The target is the CRISPR-associated endoribonuclease Cas2.

Target sequence: MFLAIVSYDVCTRTPEGRRRLRQVARACEDYGQRVQNSVFECWVSSENFLMLRKRLVDIMDAGEDSVRIYFLGERWKGRVEHLGVKSVLDPQGPLIL

Starting binder sequence: SKKYRRYVKLAKVVIIAGQYLRKGDYKKLRKYAKSAIKKAKNKKFRKNLKSLYKDLKKAKNRREVRKAIENFIYNSVKAFGLYKQLPFLLSILN

Predicted complex (target, then binder):
Amino acid sequence: MFLAIVSYDVCTRTPEGRRRLRQVARACEDYGQRVQNSVFECWVSSENFLMLRKRLVDIMDAGEDSVRIYFLGERWKGRVEHLGVKSVLDPQGPLIL
Amino acid sequence: SKKYRRYVKLAKVVIIAGQYLRKGDYKKLRKYAKSAIKKAKNKKFRKNLKSLYKDLKKAKNRREVRKAIENFIYNSVKAFGLYKQLPFLLSILN
């Protein structure tokens, strides 16, 4: 068993995107507990993690969604896996309020 | 272990803050920091969260928001002796 934290950003401009958001959230709820909007804490076996990861990949749109999976194992070394779009905001750009 | 639980608690705050940073939703980031202060039981961690909240209120752009989170990471790593985890914790913000 290991700790994985799932953080997702699903594009919801369309009804299809809103559906994917609900499906991603449901998939995460089946394996863990919500700790913030779009962030879940999952304590999983390797088998359950692979099933969760496959569900997320099957639901998401890699062209406009992103999912990050942070592995916080007992080795104290963190690792991140990033799925989908990597967005980079302009550091000089205005803050969104 | 106690140190591992502190690492997990710190990592969760950084992951959530990083998510808001990337989305540019700084109002929700400030709100989250304020809520995290109320939930923190460790005195040093709570102090560091208060400093984060104060810095987030003053930030004028994304660079200053990122700097505020980085300073929170440095201070909390120092407080908990998590120096080996510092590179990973900083990478969460990328």
């Amino acid at each position: 068993m290991f700790l994985a934290i799932v953080s997702y950003d699903v594009c919801t401009r369309t009804p299809e995107g809103r559906r994917r958001l609900r499906q991603v959230a449901r998939a995460c709820e089946d394996y863990g507990q919500r700790v913030q909007n779009s962030v879940f804490e999952c304590w999983v076996s390797s088998e359950n993690f692979l099933m969760l990861r496959k569900r997320l990949v099957d639901i998401m749109d890699a062209g406009e969604d992103s999912v990050r999976i942070y592995f916080l194992g007992e080795r104290w070394k963190g690792r991140v896996e990033h799925l989908g779009v990597k967005s980079v905001l302009d550091p000089q750009g205005p803050l969104i309020l | 272990s106690k140190k591992y639980r502190r690492y997990v608690k710190l990592a969760k705050v950084v992951i959530i803050a990083g998510q808001y940073l990337r989305k540019g939703d700084y109002k929700k980031l400030r709100k989250y920091a304020k809520s995290a202060i109320k939930k923190a039981k460790n005195k040093k961690f709570r102090k560091n969260l208060k400093s984060l909240y104060k810095d987030l209120k003053k930030a004028k752009n994304r660079r200053e928001v990122r700097k505020a989170i980085e300073n929170f990471i440095y201070n909390s790593v120092k407080a908990f002796g998590l120096y080996k985890q510092l590179p990973f914790l900083l990478s969460i913000l990328n």

All structures and binding outcomes described here are computed predictions, and none has been measured in an experiment.

## Step 1: Q19M

With Q19M in place, the target is predicted to be engaged better than by the starting design. In binder helix 1, Gln19 hydrogen-bonds to target Ser7 and the backbone of target Tyr8, whereas Met19 packs against target Val39. Binder Tyr26 also loses contact with target Leu95. A flexible, nonpolar side chain may suit this site because it is cheaper to strip of water than an amide. The variant becomes the running best.

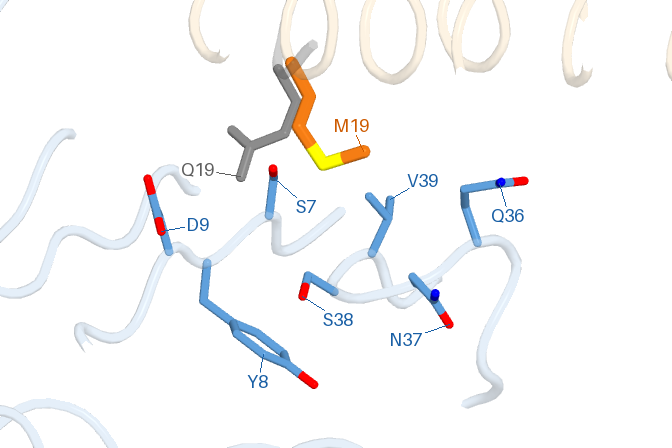
Q19M near target Ser7, Tyr8 and Val39, with the old side chain gray, the new one orange and target residues blue. Only one of the repeated predictions is pictured each time, with dashes for its possible hydrogen bonds; a bond that most other predictions lack is treated as absent in the text.

## Step 2: S1W/P87S

The predicted effect of S1W/P87S on binding, judged against the running best, is a reduction. Binder Ser1 only grazes target Trp76, and Trp1 finds no lasting partner. Position 87, in binder helix 5, makes no stable target contact as proline or serine. The contacts do not explain the loss, and both edits are dropped.

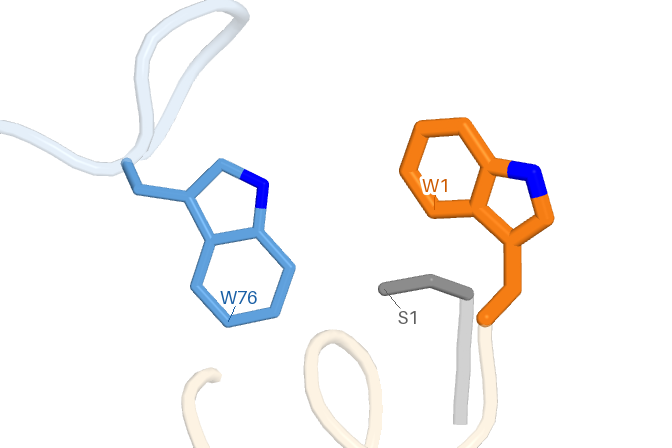
S1W beside target Trp76.

## Step 3: S1R

With S1R included, the binder is expected to track the running best closely. Arg1 gives up the serine's faint touch on target Trp76 and gains nothing steady in return. The binder's N-terminus seems to contribute little, and Ser1 stays.

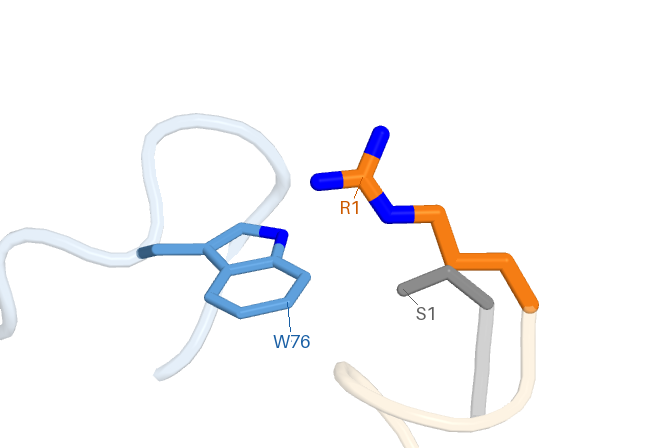
S1R beside target Trp76.

## Step 4: N61S

For N61S, predicted binding is flat. Neither asparagine nor serine at this binder loop position holds a contact with the target, so exchanging one small polar side chain for another has little to disturb. The edit is not kept.

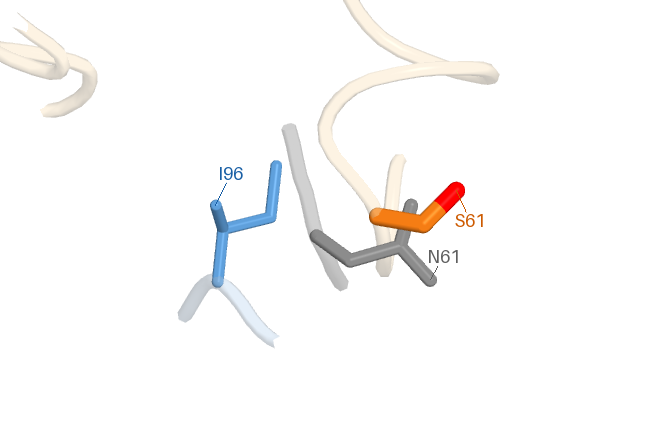
N61S, with target Ile96 drawn.

## Step 5: I15F

With I15F in place, the target is predicted to be engaged far worse than by the running best. Ile15, in binder helix 1, nestles against Ile5 and Tyr70 on the target's strands. With Phe15, no reliable binding arrangement emerges, so its contacts cannot be read. The likely reason is that a rigid aromatic ring is too bulky for the space isoleucine fills. Ile15 stays.

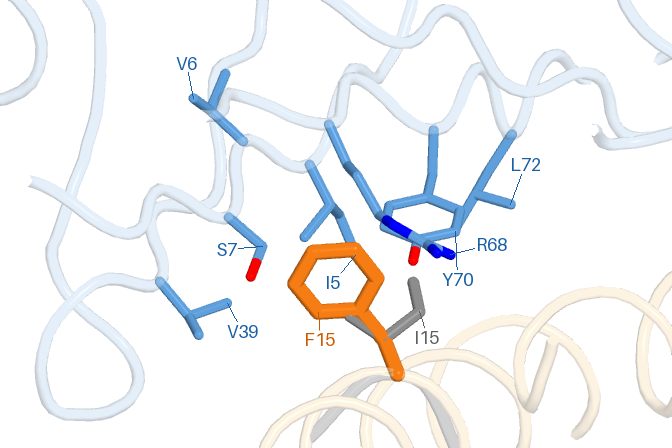
I15F near target Ile5 and Tyr70, with the variant laid onto the earlier design's pose.

## Step 6: Y32H/Q85Y

The computed effect of Y32H/Q85Y on binding is neutral. In binder helix 2, Tyr32 rests on target Gln36, a contact the smaller histidine loses. In helix 5, Gln85 lies against target Trp76, while Tyr85 instead meets target Lys77 and hydrogen-bonds to the backbone of target Glu74.

The changes spread: binder Ser1 gains a hydrogen bond to Glu74 and binder Phe88 reaches Lys77, but binder Lys3, Tyr4 and Tyr7 all leave Trp76. Gains and losses may cancel, and neither edit is kept.

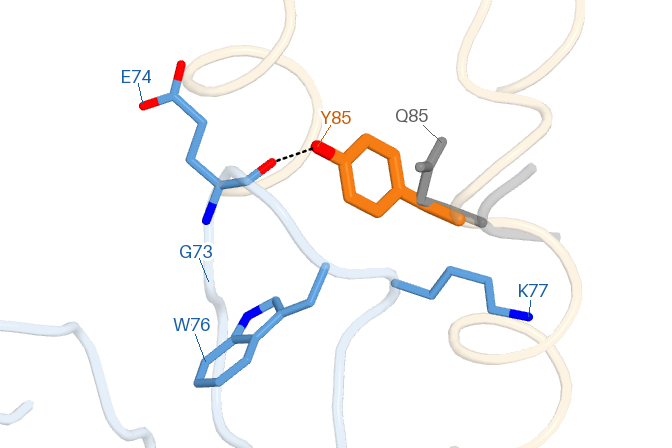
Q85Y near target Glu74, Trp76 and Lys77.

## Step 7: K12H/R22Y

As long as K12H/R22Y is included, the binder is expected to fall far short of the running best. Both positions lie in binder helix 1. Lys12 lies along target Ile5 and forms a salt bridge with target Glu41, while Arg22 contacts target Arg68 despite their like charges.

The variant cannot be placed on the target with confidence. Histidine is shorter than lysine and mostly uncharged, so loss of the salt bridge is a plausible cause, but Tyr22 could also be responsible. Both edits are dropped.

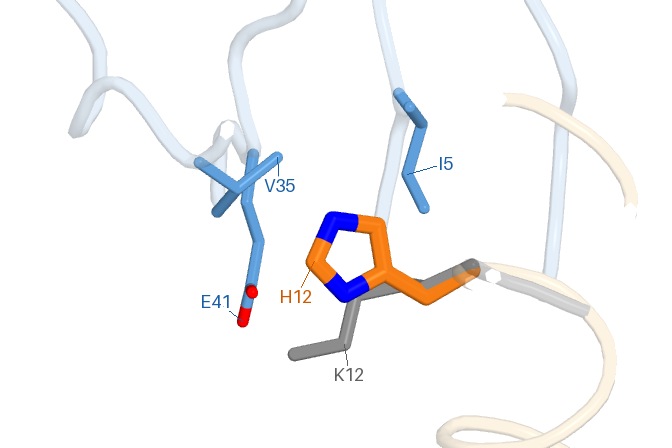
K12H near target Ile5 and Glu41, with the variant laid onto the earlier design's pose.

## Step 8: I15V/I92L

For I15V/I92L, predicted binding is down. Binder Val15 still touches target Tyr70 but no longer reaches target Ile5. In binder helix 5, Leu92 meets Tyr70 as isoleucine does, and binder Phe88 adds a contact with target Val80.

The shorter valine may leave a gap. Together with the phenylalanine result, this suggests a close size requirement at position 15, although the paired edit prevents a firm assignment. Neither edit is kept.

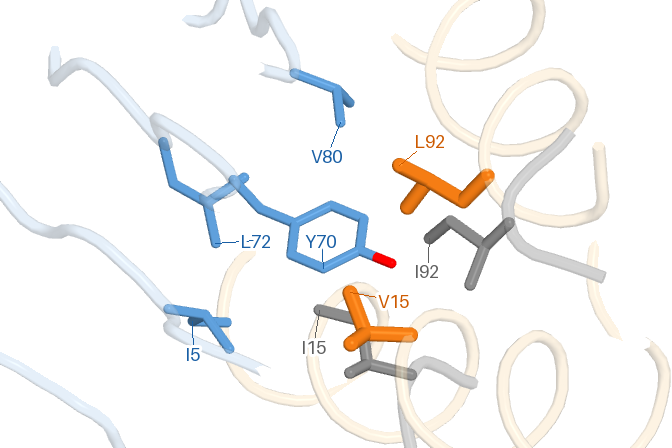
I15V/I92L near target Ile5, Tyr70 and Val80.

## Step 9: K3R/F88L

With K3R/F88L in place, the modelled binder engages the target worse than the running best does. Arg3, in binder helix 1, preserves the lysine's charge and its contact with target Trp76. Binder Phe88 spans target Leu72, Gly78 and Arg79, but Leu88 falls short of Leu72. Losing the broad ring's hydrophobic coverage is the likelier cause, though it is not tested alone. Both edits are dropped.

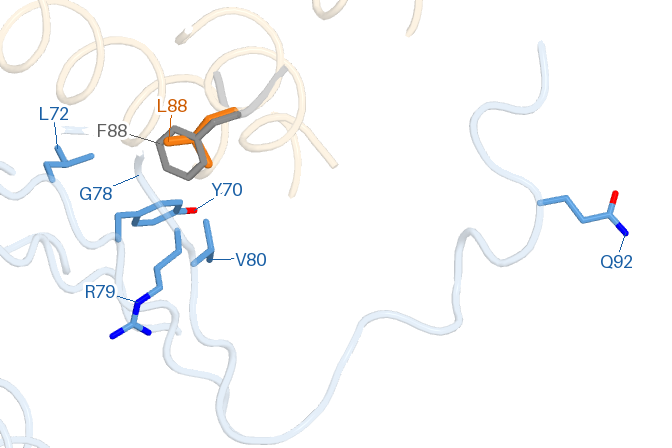
F88L near target Leu72, Gly78 and Arg79.

## Step 10: Y4R/Y32L

The predicted effect of Y4R/Y32L is a reduction in binding. Tyr4, in binder helix 1, hydrogen-bonds to the backbone of target Leu72 and covers Gly73, Glu74 and Trp76 in the same loop. Arg4 keeps the hydrogen bond and the Trp76 contact but leaves Gly73 and Glu74. Binder Leu32 loses the tyrosine's contact with target Gln36. Flat rings may cover these surfaces better, and either loss could matter. Both tyrosines stay.

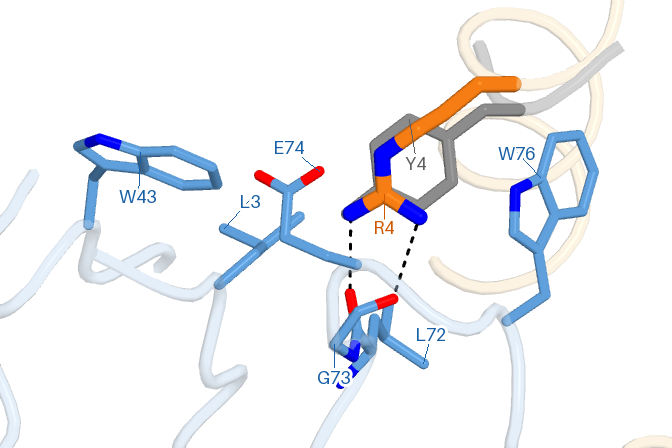
Y4R near target Leu72, Gly73, Glu74 and Trp76.

## Step 11: P87R/I92L

With P87R/I92L included, the binder is predicted to stay level with the running best. Binder Arg87, like the proline, has no steady partner on the target, and Leu92 retains the contact with target Tyr70. Binder Tyr4 picks up target Trp43 and binder Phe88 picks up target Val80, without a net benefit. Leucine thus appears tolerated at 92, which points toward Val15 as the liability in step 8. Neither edit is kept.

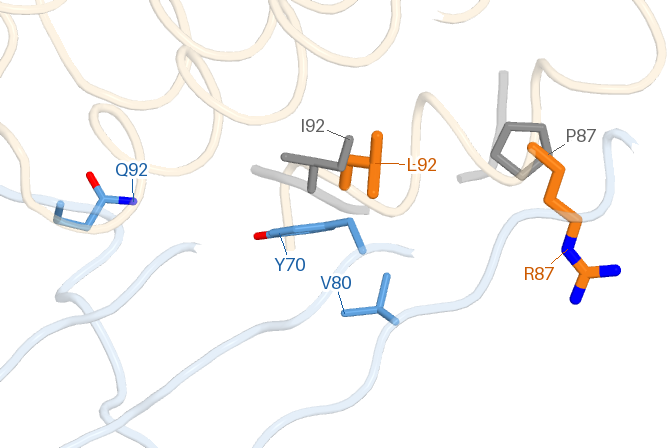
P87R/I92L, with target Tyr70, Val80 and Gln92 drawn.

## Step 12: L82A/S91Y

For L82A/S91Y, computed binding is down. Leu82, in a binder loop, leans on target Trp76, which alanine is too short to reach. In binder helix 5, Ser91 has no stable contact, whereas Tyr91 meets target Val80, Leu89, Asp90, Gly93 and Pro94. The binder shifts on the target, and its Phe88 also reaches Val80.

A wider footprint is no guarantee of a better fit: the lost leucine packing, the shift, or both may outweigh it. The edits are dropped.

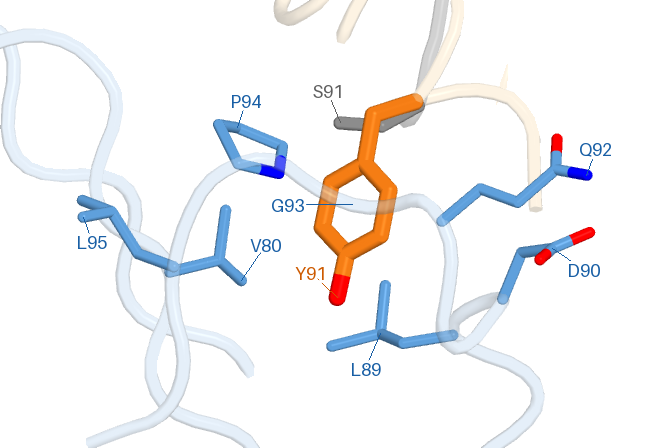
S91Y near target Val80, Leu89, Asp90, Gly93 and Pro94.

## Step 13: K3E

With K3E in place, the target is predicted to be engaged as well as by the running best. Binder Glu3 rests on target Trp76 just as lysine does. Since reversing the charge changes little, the contact probably relies on the side chain's hydrocarbon stem. Lys3 stays.

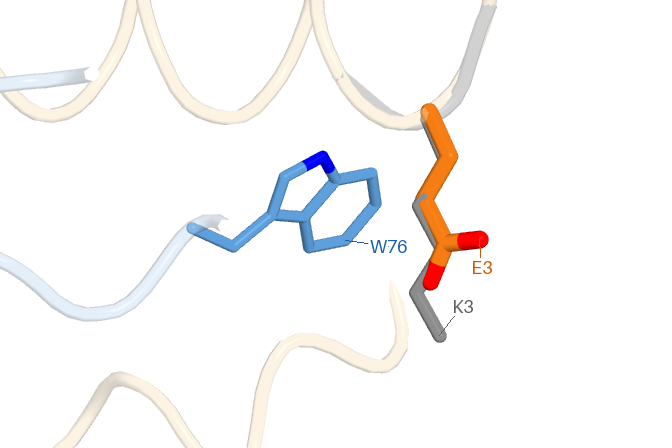
K3E beside target Trp76.

## Step 14: K28Q/Y53L

The predicted effect of K28Q/Y53L on binding is an improvement. Positions 28 and 53 lie in binder helices 2 and 3, and neither makes a steady target contact before or after. The interface contacts therefore offer no explanation. An effect on the binder's own fold is possible, but neither edit can be credited alone. Both enter the running best.

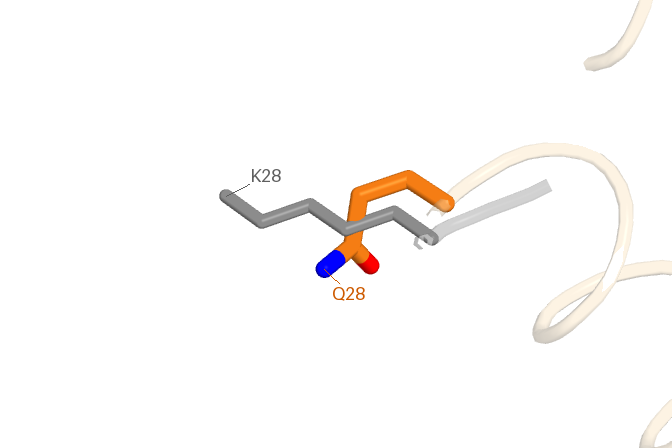
K28Q, with no target residue close enough to be drawn.

## Step 15: K9T/Q85P

As long as K9T/Q85P is included, the binder is expected to outbind the running best. Position 9, in binder helix 1, has no lasting target contact as lysine or threonine. Binder Pro85 packs against target Trp76, as Gln85 does. Proline rings often stack well on aromatic side chains, and this one may also stiffen the start of helix 5, but Thr9 could contribute too. Both edits are carried forward.

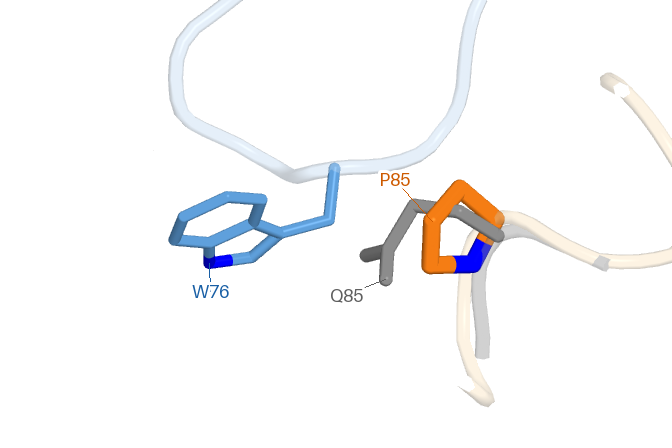
Q85P beside target Trp76, with the old binder laid onto the new pose.

## Step 16: Y32N/P85M

For Y32N/P85M, predicted binding is down. Binder Asn32 only brushes target Gln36, against which the tyrosine packs. Binder Met85 keeps target Trp76 and adds target Lys77, while binder Phe88 loses contact with target Tyr70. Reduced cover of Gln36 or the loss of proline's rigidity could account for the decline. Both edits are dropped.

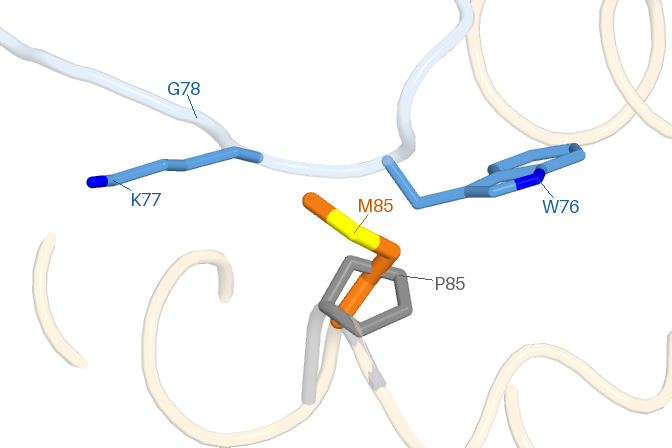
P85M near target Trp76 and Lys77.

## Step 17: R6N

With R6N in place, the target is predicted to be engaged about as well as by the running best. Although position 6 belongs to binder helix 1, neither arginine nor asparagine there holds a target contact, and the charge seems dispensable. The edit is not kept.

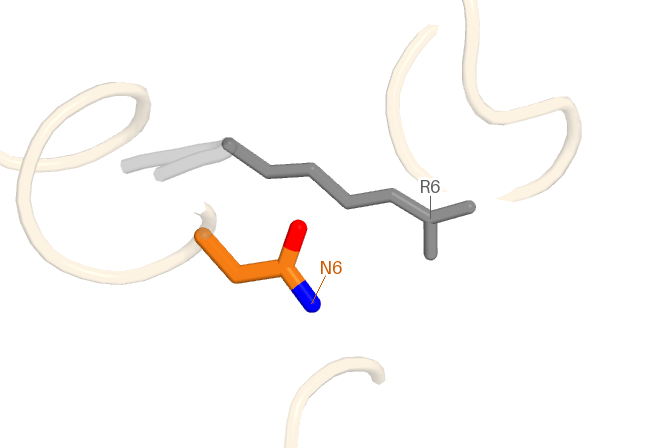
R6N, with no target residue close enough to be drawn.

## What the target wants

The best design overall carries K9T/Q19M/K28Q/Y53L/Q85P. It is predicted to bind far better than the starting design, with a confidently modelled interface.

Final binder sequence: SKKYRRYVTLAKVVIIAGMYLRKGDYKQLRKYAKSAIKKAKNKKFRKNLKSLLKDLKKAKNRREVRKAIENFIYNSVKAFGLYKPLPFLLSILN

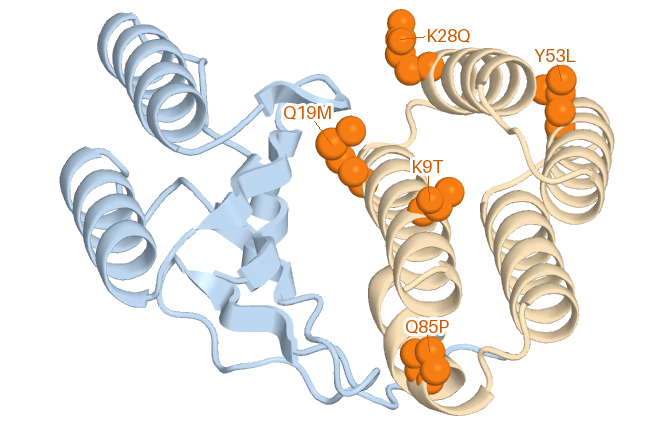
The final complex, with the target pale blue, the binder pale orange and side chains that differ from the start as orange spheres.

The predictions favor a closely fitted, largely nonpolar face on binder helix 1. Ile15 sits against target Ile5 and Tyr70, and Met19 joins Ile16 on target Val39. Among the polar contacts, binder Lys12 supplies a long, positive side chain for target Glu41, and binder Tyr20 hydrogen-bonds to target Gln36, where binder Tyr32 also packs.

Around the target loop from Leu72 to Gly78, the predictions favor rings and hydrophobic side chains: binder Tyr4, Tyr7, Leu82 and Pro85 on Trp76, and binder Phe88 across Leu72, Gly78 and Arg79. Several of these preferences rest on paired edits and remain tentative. Binder position 3 accepts either charge, and position 92 appears to accept isoleucine or leucine against target Tyr70.

The clearest thing to avoid is a bulky ring at binder position 15. The predictions also disfavor variants that shorten residue 15, 82 or 88, replace Lys12 and Arg22 together, or replace Tyr4 and Tyr32 together. Extra contacts at the rim, such as those of binder Tyr91, bring no predicted gain when established packing is given up alongside them.